# Mutating an antibody against a RelE/ParE family toxin

A loop leucine, flanked by an arginine and an isoleucine, lay at the heart of the site on this target, a bacterial RelE/ParE family toxin from a type II toxin-antitoxin system. The binder was an antibody Fv. All structures and binding changes described here were computed from a model, and none was measured.

Target sequence: MPFEIILAPEANADLRGIRAFHRAEILGAIDSHLQYAPTNLSRSRIKRLRLIDSPAYRLRVGDYRVYYDVNDDAQTVNILRVIHKGDSARYLGEAGGDA

Starting Fv: VH: EVQLVESGGGLIQPGGSLRLSCAASGLTFSKAGMSWVRQAPGKGLEWVSVIEPKGKTGYADSVKGRFTISRDNSKNTLYLQMNSLRAEDTAVYYCARTLGLFDSWGQGTLVTVSS VL: DIQMTQSPSSLSASVGDRVTITCQASQDINGWLNWYQQKPGKAPKLLIYDETTLATGVPSRFSGSGSGTDFTFTISSLQPEDIATYYCQQSDEYPFTFGQGTRLEIK

Structure prediction before any mutation:
Amino acid sequence: MPFEIILAPEANADLRGIRAFHRAEILGAIDSHLQYAPTNLSRSRIKRLRLIDSPAYRLRVGDYRVYYDVNDDAQTVNILRVIHKGDSARYLGEAGGDA
Amino acid sequence: EVQLVESGGGLIQPGGSLRLSCAASGLTFSKAGMSWVRQAPGKGLEWVSVIEPKGKTGYADSVKGRFTISRDNSKNTLYLQMNSLRAEDTAVYYCARTLGLFDSWGQGTLVTVSS
Amino acid sequence: DIQMTQSPSSLSASVGDRVTITCQASQDINGWLNWYQQKPGKAPKLLIYDETTLATGVPSRFSGSGSGTDFTFTISSLQPEDIATYYCQQSDEYPFTFGQGTRLEIK
């Protein structure tokens, strides 16, 4: 039933660059919200990103955004990036085809 | 860096048809949702249509059944086929990259529907 | 369809003034609220997305606030180059919809 949470190398690097207090908060939110219901859309917490190919989902944690894909067959959540909200437009542009 | 250039606008009589094109560059086109947004002279913005990266489409009620959005990823081109045109379709038509927000816009092409 | 109601339709202010524009959605739009600036004869430009987040390169005098159905756009100190029409827009569900616009002029 629980999904396996897999952090991409880039997401690990993102987290290492975040202050320990915020990093702990983000990891706690990933664990609590994505382990059992990673596709359960909620107000301002989980968004489905239909207008890009990948990532398919975003989890909001304070000023940070956790971008992820879900593989139901493998029962995995793949955390692709952890981005401060001020950098989200640049990341979304990259996901939408920017070089 | 992303550049969007619309073409195909012009003067057409009511009931006529036009096909708009939007040439995209500076991106991997297939990864992004794309929209048409129009603006009648002196009026506000109106979303017209979207095509998602995987091909699902959406339309404003005012154009359903008359307009068809499509894309050719091999040519980095977005299209809007406009049939049964009406005077109220007169507007500047913008092409916009759509990522839950419209972050890149073309400069627009004018469509005038008049007898 | 989600109706987006902007207020005021137009306003005139002096350089240095604080300017506030409001936007109300007919239902909760789940954080999918954006603000655009459009100068005469030009395409719109994204200023703010996700209710409060400034797009890249947008000056810090611009800000957004609000949640649910009630949103506010603020220019903290109006500059001459801020003359434009401003639009709010929701992308929670199709059809995507804009507010009717607020035309801002300098006295």

Residues are numbered sequentially along each chain, without an antibody numbering scheme. At the start, that leucine, target L51, met VH G33, P53 and T98 and VL F96. VH also covered target G96 to D98, while acidic VL residues faced target R43, K47 and R58. Each trial was compared with the parent sequence, the best design up to that point.

## 1. VL D28Y

In the VL D28Y variant, predicted recognition of the target was about equal to that of the parent sequence. This CDR-L1 aspartate had formed a salt bridge with target R43, whereas tyrosine only grazed target S44. New contacts from VL N30 to both residues may have compensated. The mutation was not kept.

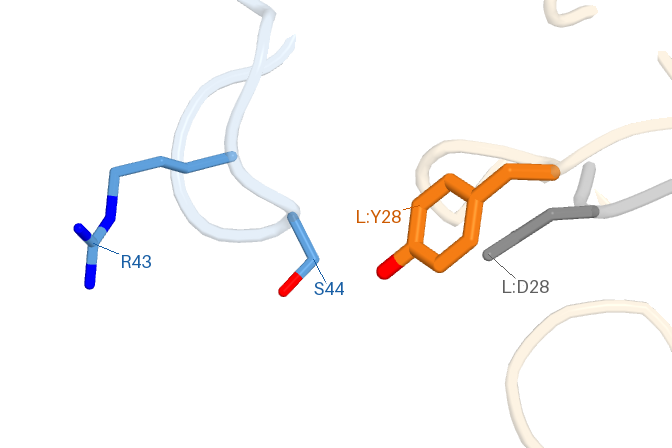
VL D28Y, with the old side chain gray, the new one orange, and target R43 and S44 blue. Here and below, any dashes link polar atoms that lie close in one sampled model; a bond that most other predictions lack is treated as absent in the text.

## 2. VH P53V + VL Y49W

With VH P53V + VL Y49W, modelled binding worsened. In CDR-H2, valine kept proline's contact with target I52 but lost L51. The framework tryptophan extended tyrosine's packing from target S88 and A89 to L92, but gave up a hydrogen bond to the A89 backbone. That bond may have mattered, although the two effects were not separated.

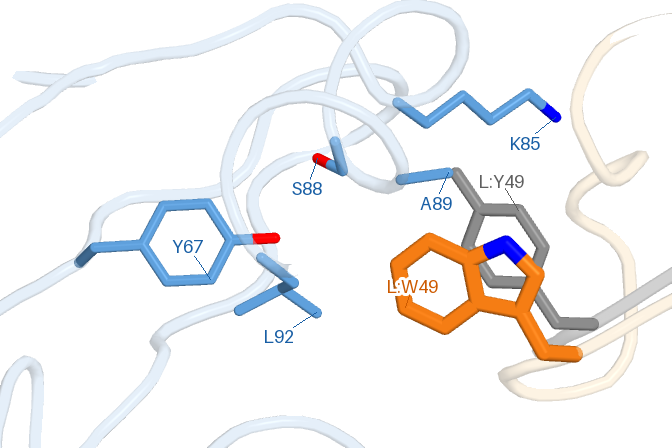
VL Y49W beside target K85, S88, A89 and L92.

## 3. VH L101F

The VH L101F variant's predicted affinity increased. Leucine at this CDR-H3 position had scarcely reached target L92, a helix residue, and phenylalanine rested against it. The larger ring probably buried more of this hydrophobic surface. The variant became the parent sequence.

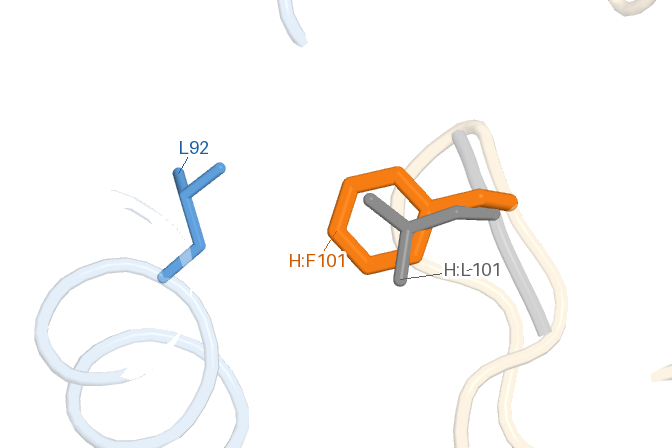
VH L101F beside target L92.

## 4. VH P53V + VL I29Y + VL L33F

According to the prediction, VH P53V + VL I29Y + VL L33F made the binder better at holding the target. Valine again contacted target I52 without L51, and VH L99 lost its contact with I52. In CDR-L1, Y29 brushed target R43, while position 33 still made no lasting contact.

Elsewhere, VL N30 gained packing against target S42 and a hydrogen bond to the R43 backbone, and VL Y49 bonded to the backbone of target K85. The VL mutations may have repositioned their loop, but no single change could be credited. All three were carried forward.

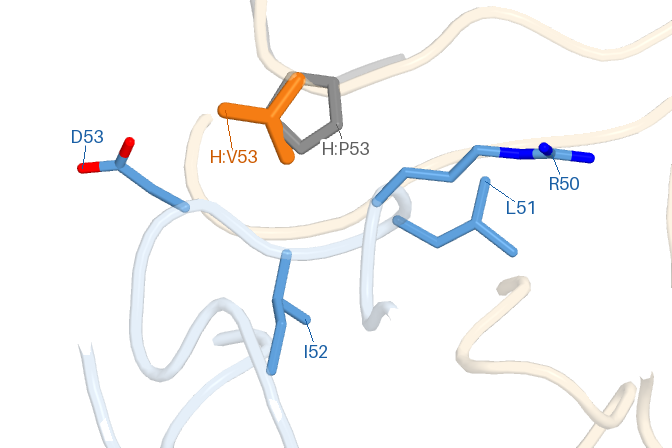
VH P53V beside target R50, L51, I52 and D53.

## 5. VH K31F + VH V53L + VH L99T

Per the model, binding after VH K31F + VH V53L + VH L99T moved sharply downward. In the parent sequence, VH K31 lay against target G96 and G97, VH V53 against target I52, and VH L99 against target L92. The variant could not be placed reliably on the toxin, so its contacts offered no explanation.

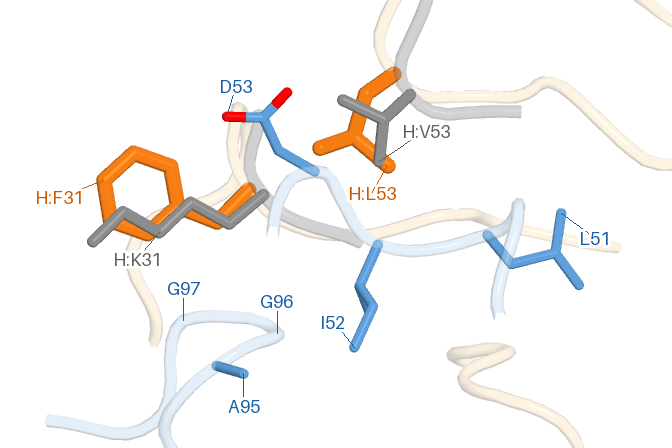
VH K31F + VH V53L with target L51 to D53 and A95 to G97.

## 6. VH A32W

In the VH A32W variant, predicted recognition was far poorer than in the parent sequence. The CDR-H1 alanine had sat against target G96. Tryptophan added target I52, L92 and G93 and a hydrogen bond to the G96 backbone, but VH L27 and K31 lost their packing against target G97, and VH T28 lost its backbone pairing with that glycine. The bulky ring seemed to disturb a close fit between the chains.

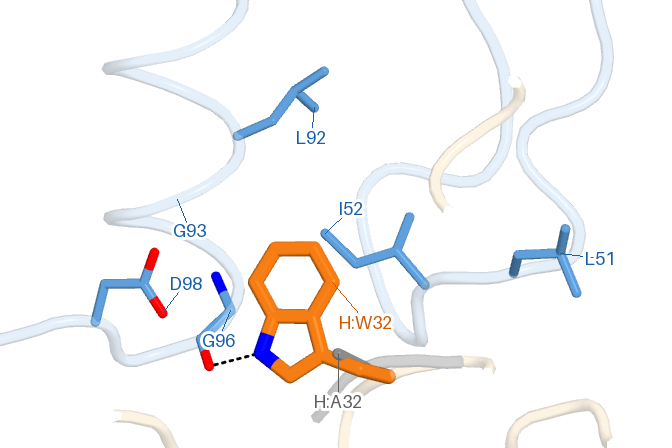
VH A32W among target I52, L92, G93 and G96.

## 7. VH E52D

The computed consequence of VH E52D was weaker binding. The CDR-H2 glutamate had lain alongside target R50 and formed a salt bridge with it. Aspartate, equally charged but one carbon shorter, only skimmed target R50 and L51, suggesting that reach mattered. The neighbouring salt bridge from VH K54 to target D53 also disappeared.

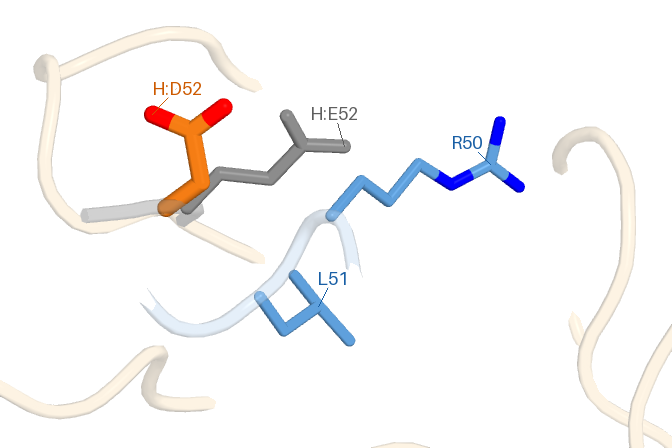
VH E52D beside target R50 and L51.

## 8. VH V53P + VL Y29N

The predicted affinity of the VH V53P + VL Y29N variant decreased. Proline regained target L51, while asparagine lost tyrosine's light touch on target R43. VL G68 and F71 also let go of R43, although VL N30 gained packing there. The rearrangement around this arginine may have contributed, but neither mutation was tested alone.

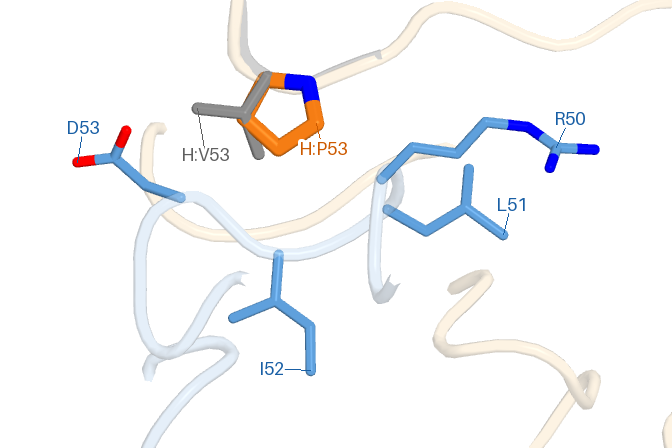
VH V53P beside target R50, L51, I52 and D53.

## 9. VH G100V + VL D28Y

According to the prediction, VH G100V + VL D28Y strengthened the binder's hold on the target. The CDR-H3 glycine had hardly touched target L51, and valine supplied a hydrophobic side chain against target L49, on a strand. VL Y28 made no lasting contact, and the salt bridges from VL D28 to target R43 and VH E52 to target R50 were lost.

Because VL D28Y had been neutral in trial 1, valine was the likelier source of the gain, though that test used an earlier parent sequence. Both mutations were carried forward.

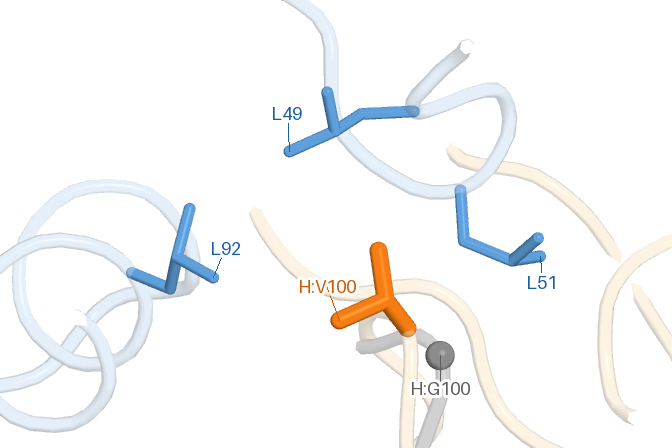
VH G100V among target L49, L51 and L92.

## 10. VH L99R + VL T53M

Per the model, binding fell steeply after VH L99R + VL T53M. Arginine traded leucine's packing against target L92 for contacts with target I52, G93 and G96, hydrogen bonds to the helix backbone and a salt bridge with D98. The CDR-L2 methionine settled against target K85. Meanwhile, VH L27, K31 and R97 lost contacts at target G96 and G97. A long, charged side chain may have been costly in a hydrophobic spot, although its effect was not isolated.

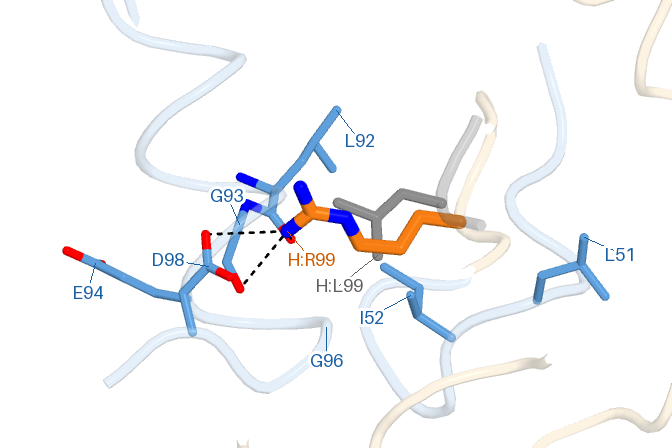
VH L99R among target I52, L92, G93, G96 and D98.

## 11. VH T98G

In the VH T98G variant, modelled recognition was poorer than in the parent sequence. The CDR-H3 threonine had pressed against target L51, which glycine hardly reached. VL F96 gained contact with that leucine, but apparently could not replace the cover provided by threonine's side chain.

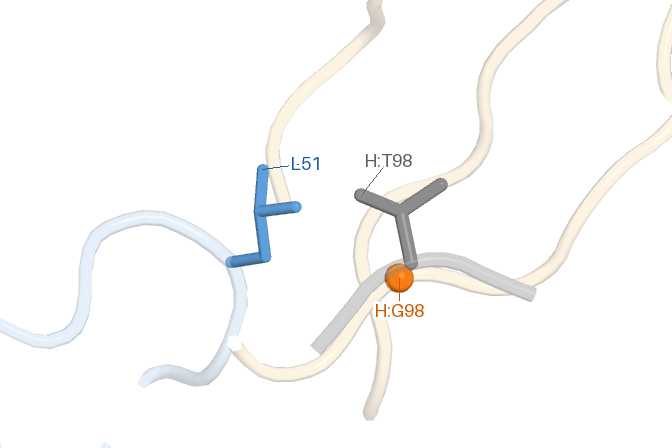
VH T98G beside target L51.

## 12. VH A32G + VH V53P + VL N30D

With VH A32G + VH V53P + VL N30D, predicted binding worsened. Glycine, like alanine, only brushed target L51 and G96, and proline regained target L51. VL N30 had bonded to the backbones of target L41 and S42 and lain against R43 and S44, whereas aspartate engaged only R43. Losing asparagine's amide, a hydrogen-bond donor, was one plausible cause among the three changes.

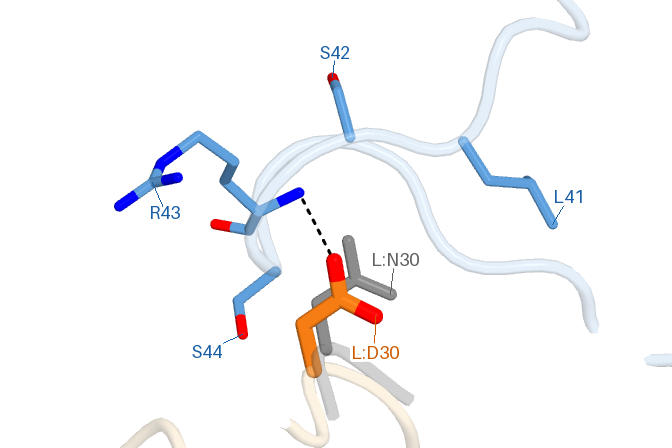
VL N30D beside target L41, S42, R43 and S44.

## 13. VH V100Y

The VH V100Y variant's computed affinity decreased greatly. Tyrosine kept valine's contact with target L49, added L51, and hydrogen-bonded to the target backbone from L49 to I52. However, VL N30 lost its bonds to target L41 and S42. Given the earlier result with valine, the position seemed to have room for a compact side chain, while a large ring unsettled the interface.

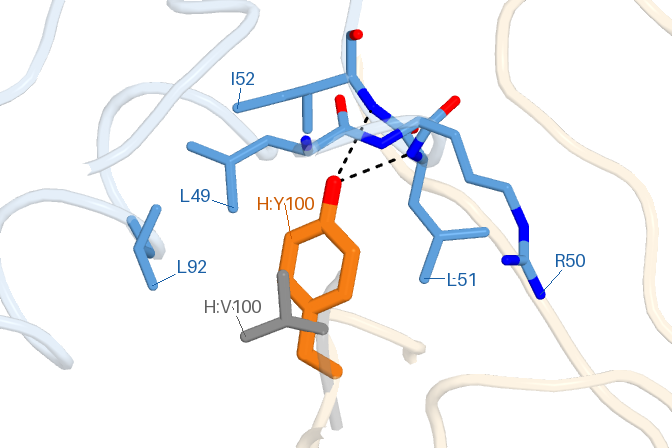
VH V100Y with target L49 to I52 and L92.

## 14. VH K54N + VL D50R

According to the prediction, VH K54N + VL D50R made the binder far worse at holding the target. VH K54 had paired with target D53, and VL D50, in CDR-L2, with target K47, R58 and R65. The model found no dependable arrangement for this complex. Arginine would be expected to repel that basic cluster, but removing the lysine's charge could also have contributed.

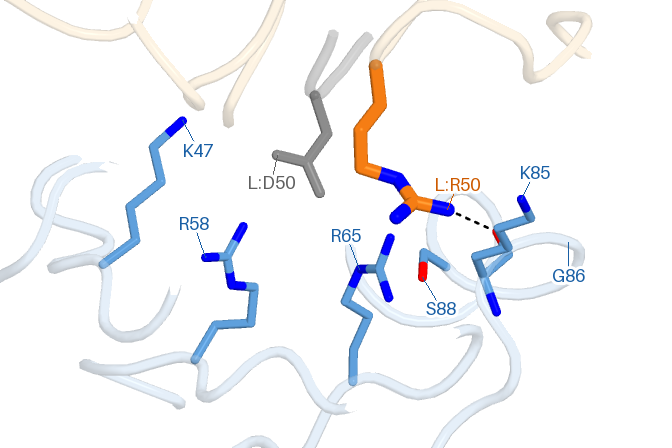
VL D50R near target K47, R58 and R65.

## 15. VH V53P + VH F101L

Per the model, binding after VH V53P + VH F101L moved downward. Both mutations restored starting residues. Proline contacted target L51 instead of I52, and leucine only grazed target L92, where phenylalanine had covered A89 and L92. This agreed with trial 3 on the value of the ring, while leaving proline's share uncertain.

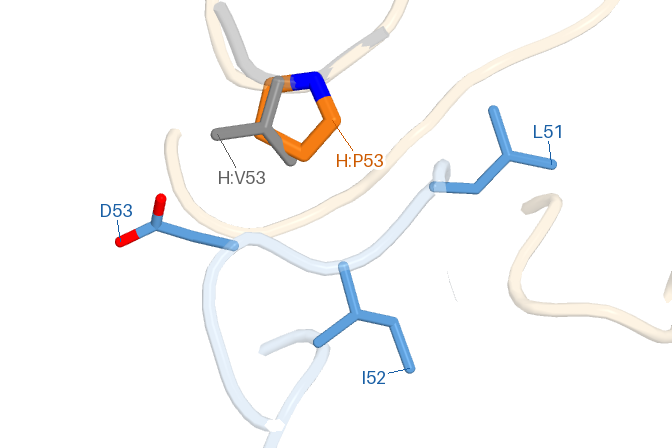
VH V53P beside target L51, I52 and D53.

## 16. VH L27S

In the VH L27S variant, predicted recognition was much poorer than in the parent sequence. The CDR-H1 leucine had rested on target G97, and serine made no stable contact. Hydrogen bonds from VH T28 to target G97 and from VH R97 to target G96 vanished too. Leucine's hydrophobic bulk probably helped align the binder with this stretch of backbone.

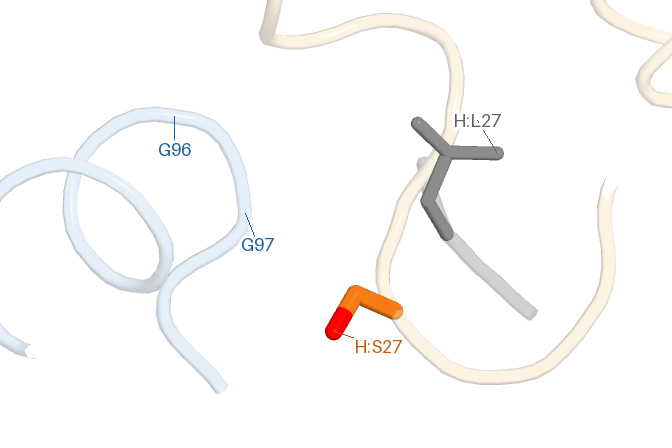
VH L27S beside target G96 and G97.

## 17. VH L27M + VH L99F + VL Y49M

With VH L27M + VH L99F + VL Y49M, modelled binding worsened greatly. VH M27 only skimmed target G96 and G97, while VH F99 spread from target L92 to I52, G93 and G96. VL M49 still met target S88 and A89 but, lacking tyrosine's hydroxyl, lost the bonds to the K85 and A89 backbones. VH V100 and F101 also parted from target L49 and A89, respectively. Crowding in CDR-H3 was possible, but any of the mutations could have contributed.

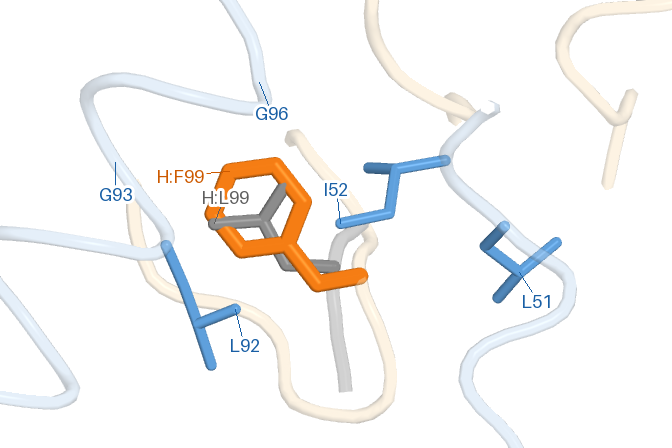
VH L99F among target I52, L92, G93 and G96.

## 18. VH A32S + VH F101L + VL Y28D

The predicted affinity of the VH A32S + VH F101L + VL Y28D variant decreased sharply. Serine gained packing and a hydrogen bond at target G96, but leucine lost phenylalanine's contacts with target A89 and L92. VL D28 did not recover its original salt bridge, and VL N30 lost contacts with target S42 and R43. The missing ring probably explained part of the decline, though the contacts did not clearly account for its size.

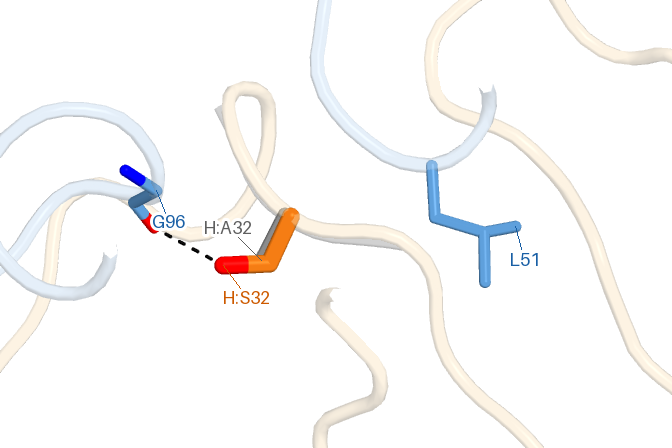
VH A32S beside target L51 and G96.

## The resulting design and what the target wants

The best design came from trial 9 and carried VH P53V + G100V + L101F and VL D28Y + I29Y + L33F. It was predicted to bind far better than the starting Fv, with a confidently modelled interface.

Final Fv: VH: EVQLVESGGGLIQPGGSLRLSCAASGLTFSKAGMSWVRQAPGKGLEWVSVIEVKGKTGYADSVKGRFTISRDNSKNTLYLQMNSLRAEDTAVYYCARTLVFFDSWGQGTLVTVSS VL: DIQMTQSPSSLSASVGDRVTITCQASQYYNGWFNWYQQKPGKAPKLLIYDETTLATGVPSRFSGSGSGTDFTFTISSLQPEDIATYYCQQSDEYPFTFGQGTRLEIK

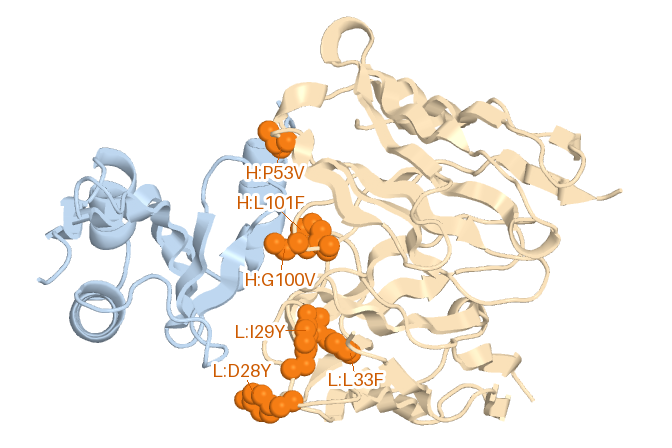
The whole final complex, with the target pale blue, the binder pale orange and side chains that differ from the start as orange spheres.

The predictions favored fitted hydrophobic cover over target L49, L51, I52 and L92. CDR-H3 supplied much of it, with VH T98 against target L51, compact VH V100 against target L49, and VH L99 and aromatic F101 against target L92. Of the retained mutations, only VH L101F showed a predicted gain on its own. VH V53 covered target I52, but was never tested alone.

At target G96 and G97, the model preferred a close backbone fit, supported by hydrophobic VH L27, small VH A32 and hydrogen bonds from VH T28 and R97. It also preferred glutamate's reach at VH 52. Less directly, combined mutations argued for keeping basic VH K54 opposite target D53, acidic VL D50 opposite target K47, R58 and R65, and the hydrogen-bonding side chains of VL N30 and Y49.

The changes to avoid were large aromatics at VH 32 and 100, shorter side chains at VH 27, 52 and 98, and probably any of the tested replacements for VH L99 or a positive charge at VL 50. Extra contacts at a mutated residue often came with lost contacts elsewhere, and the predictions favored filling the available space while leaving the fit at target G96 and G97 intact.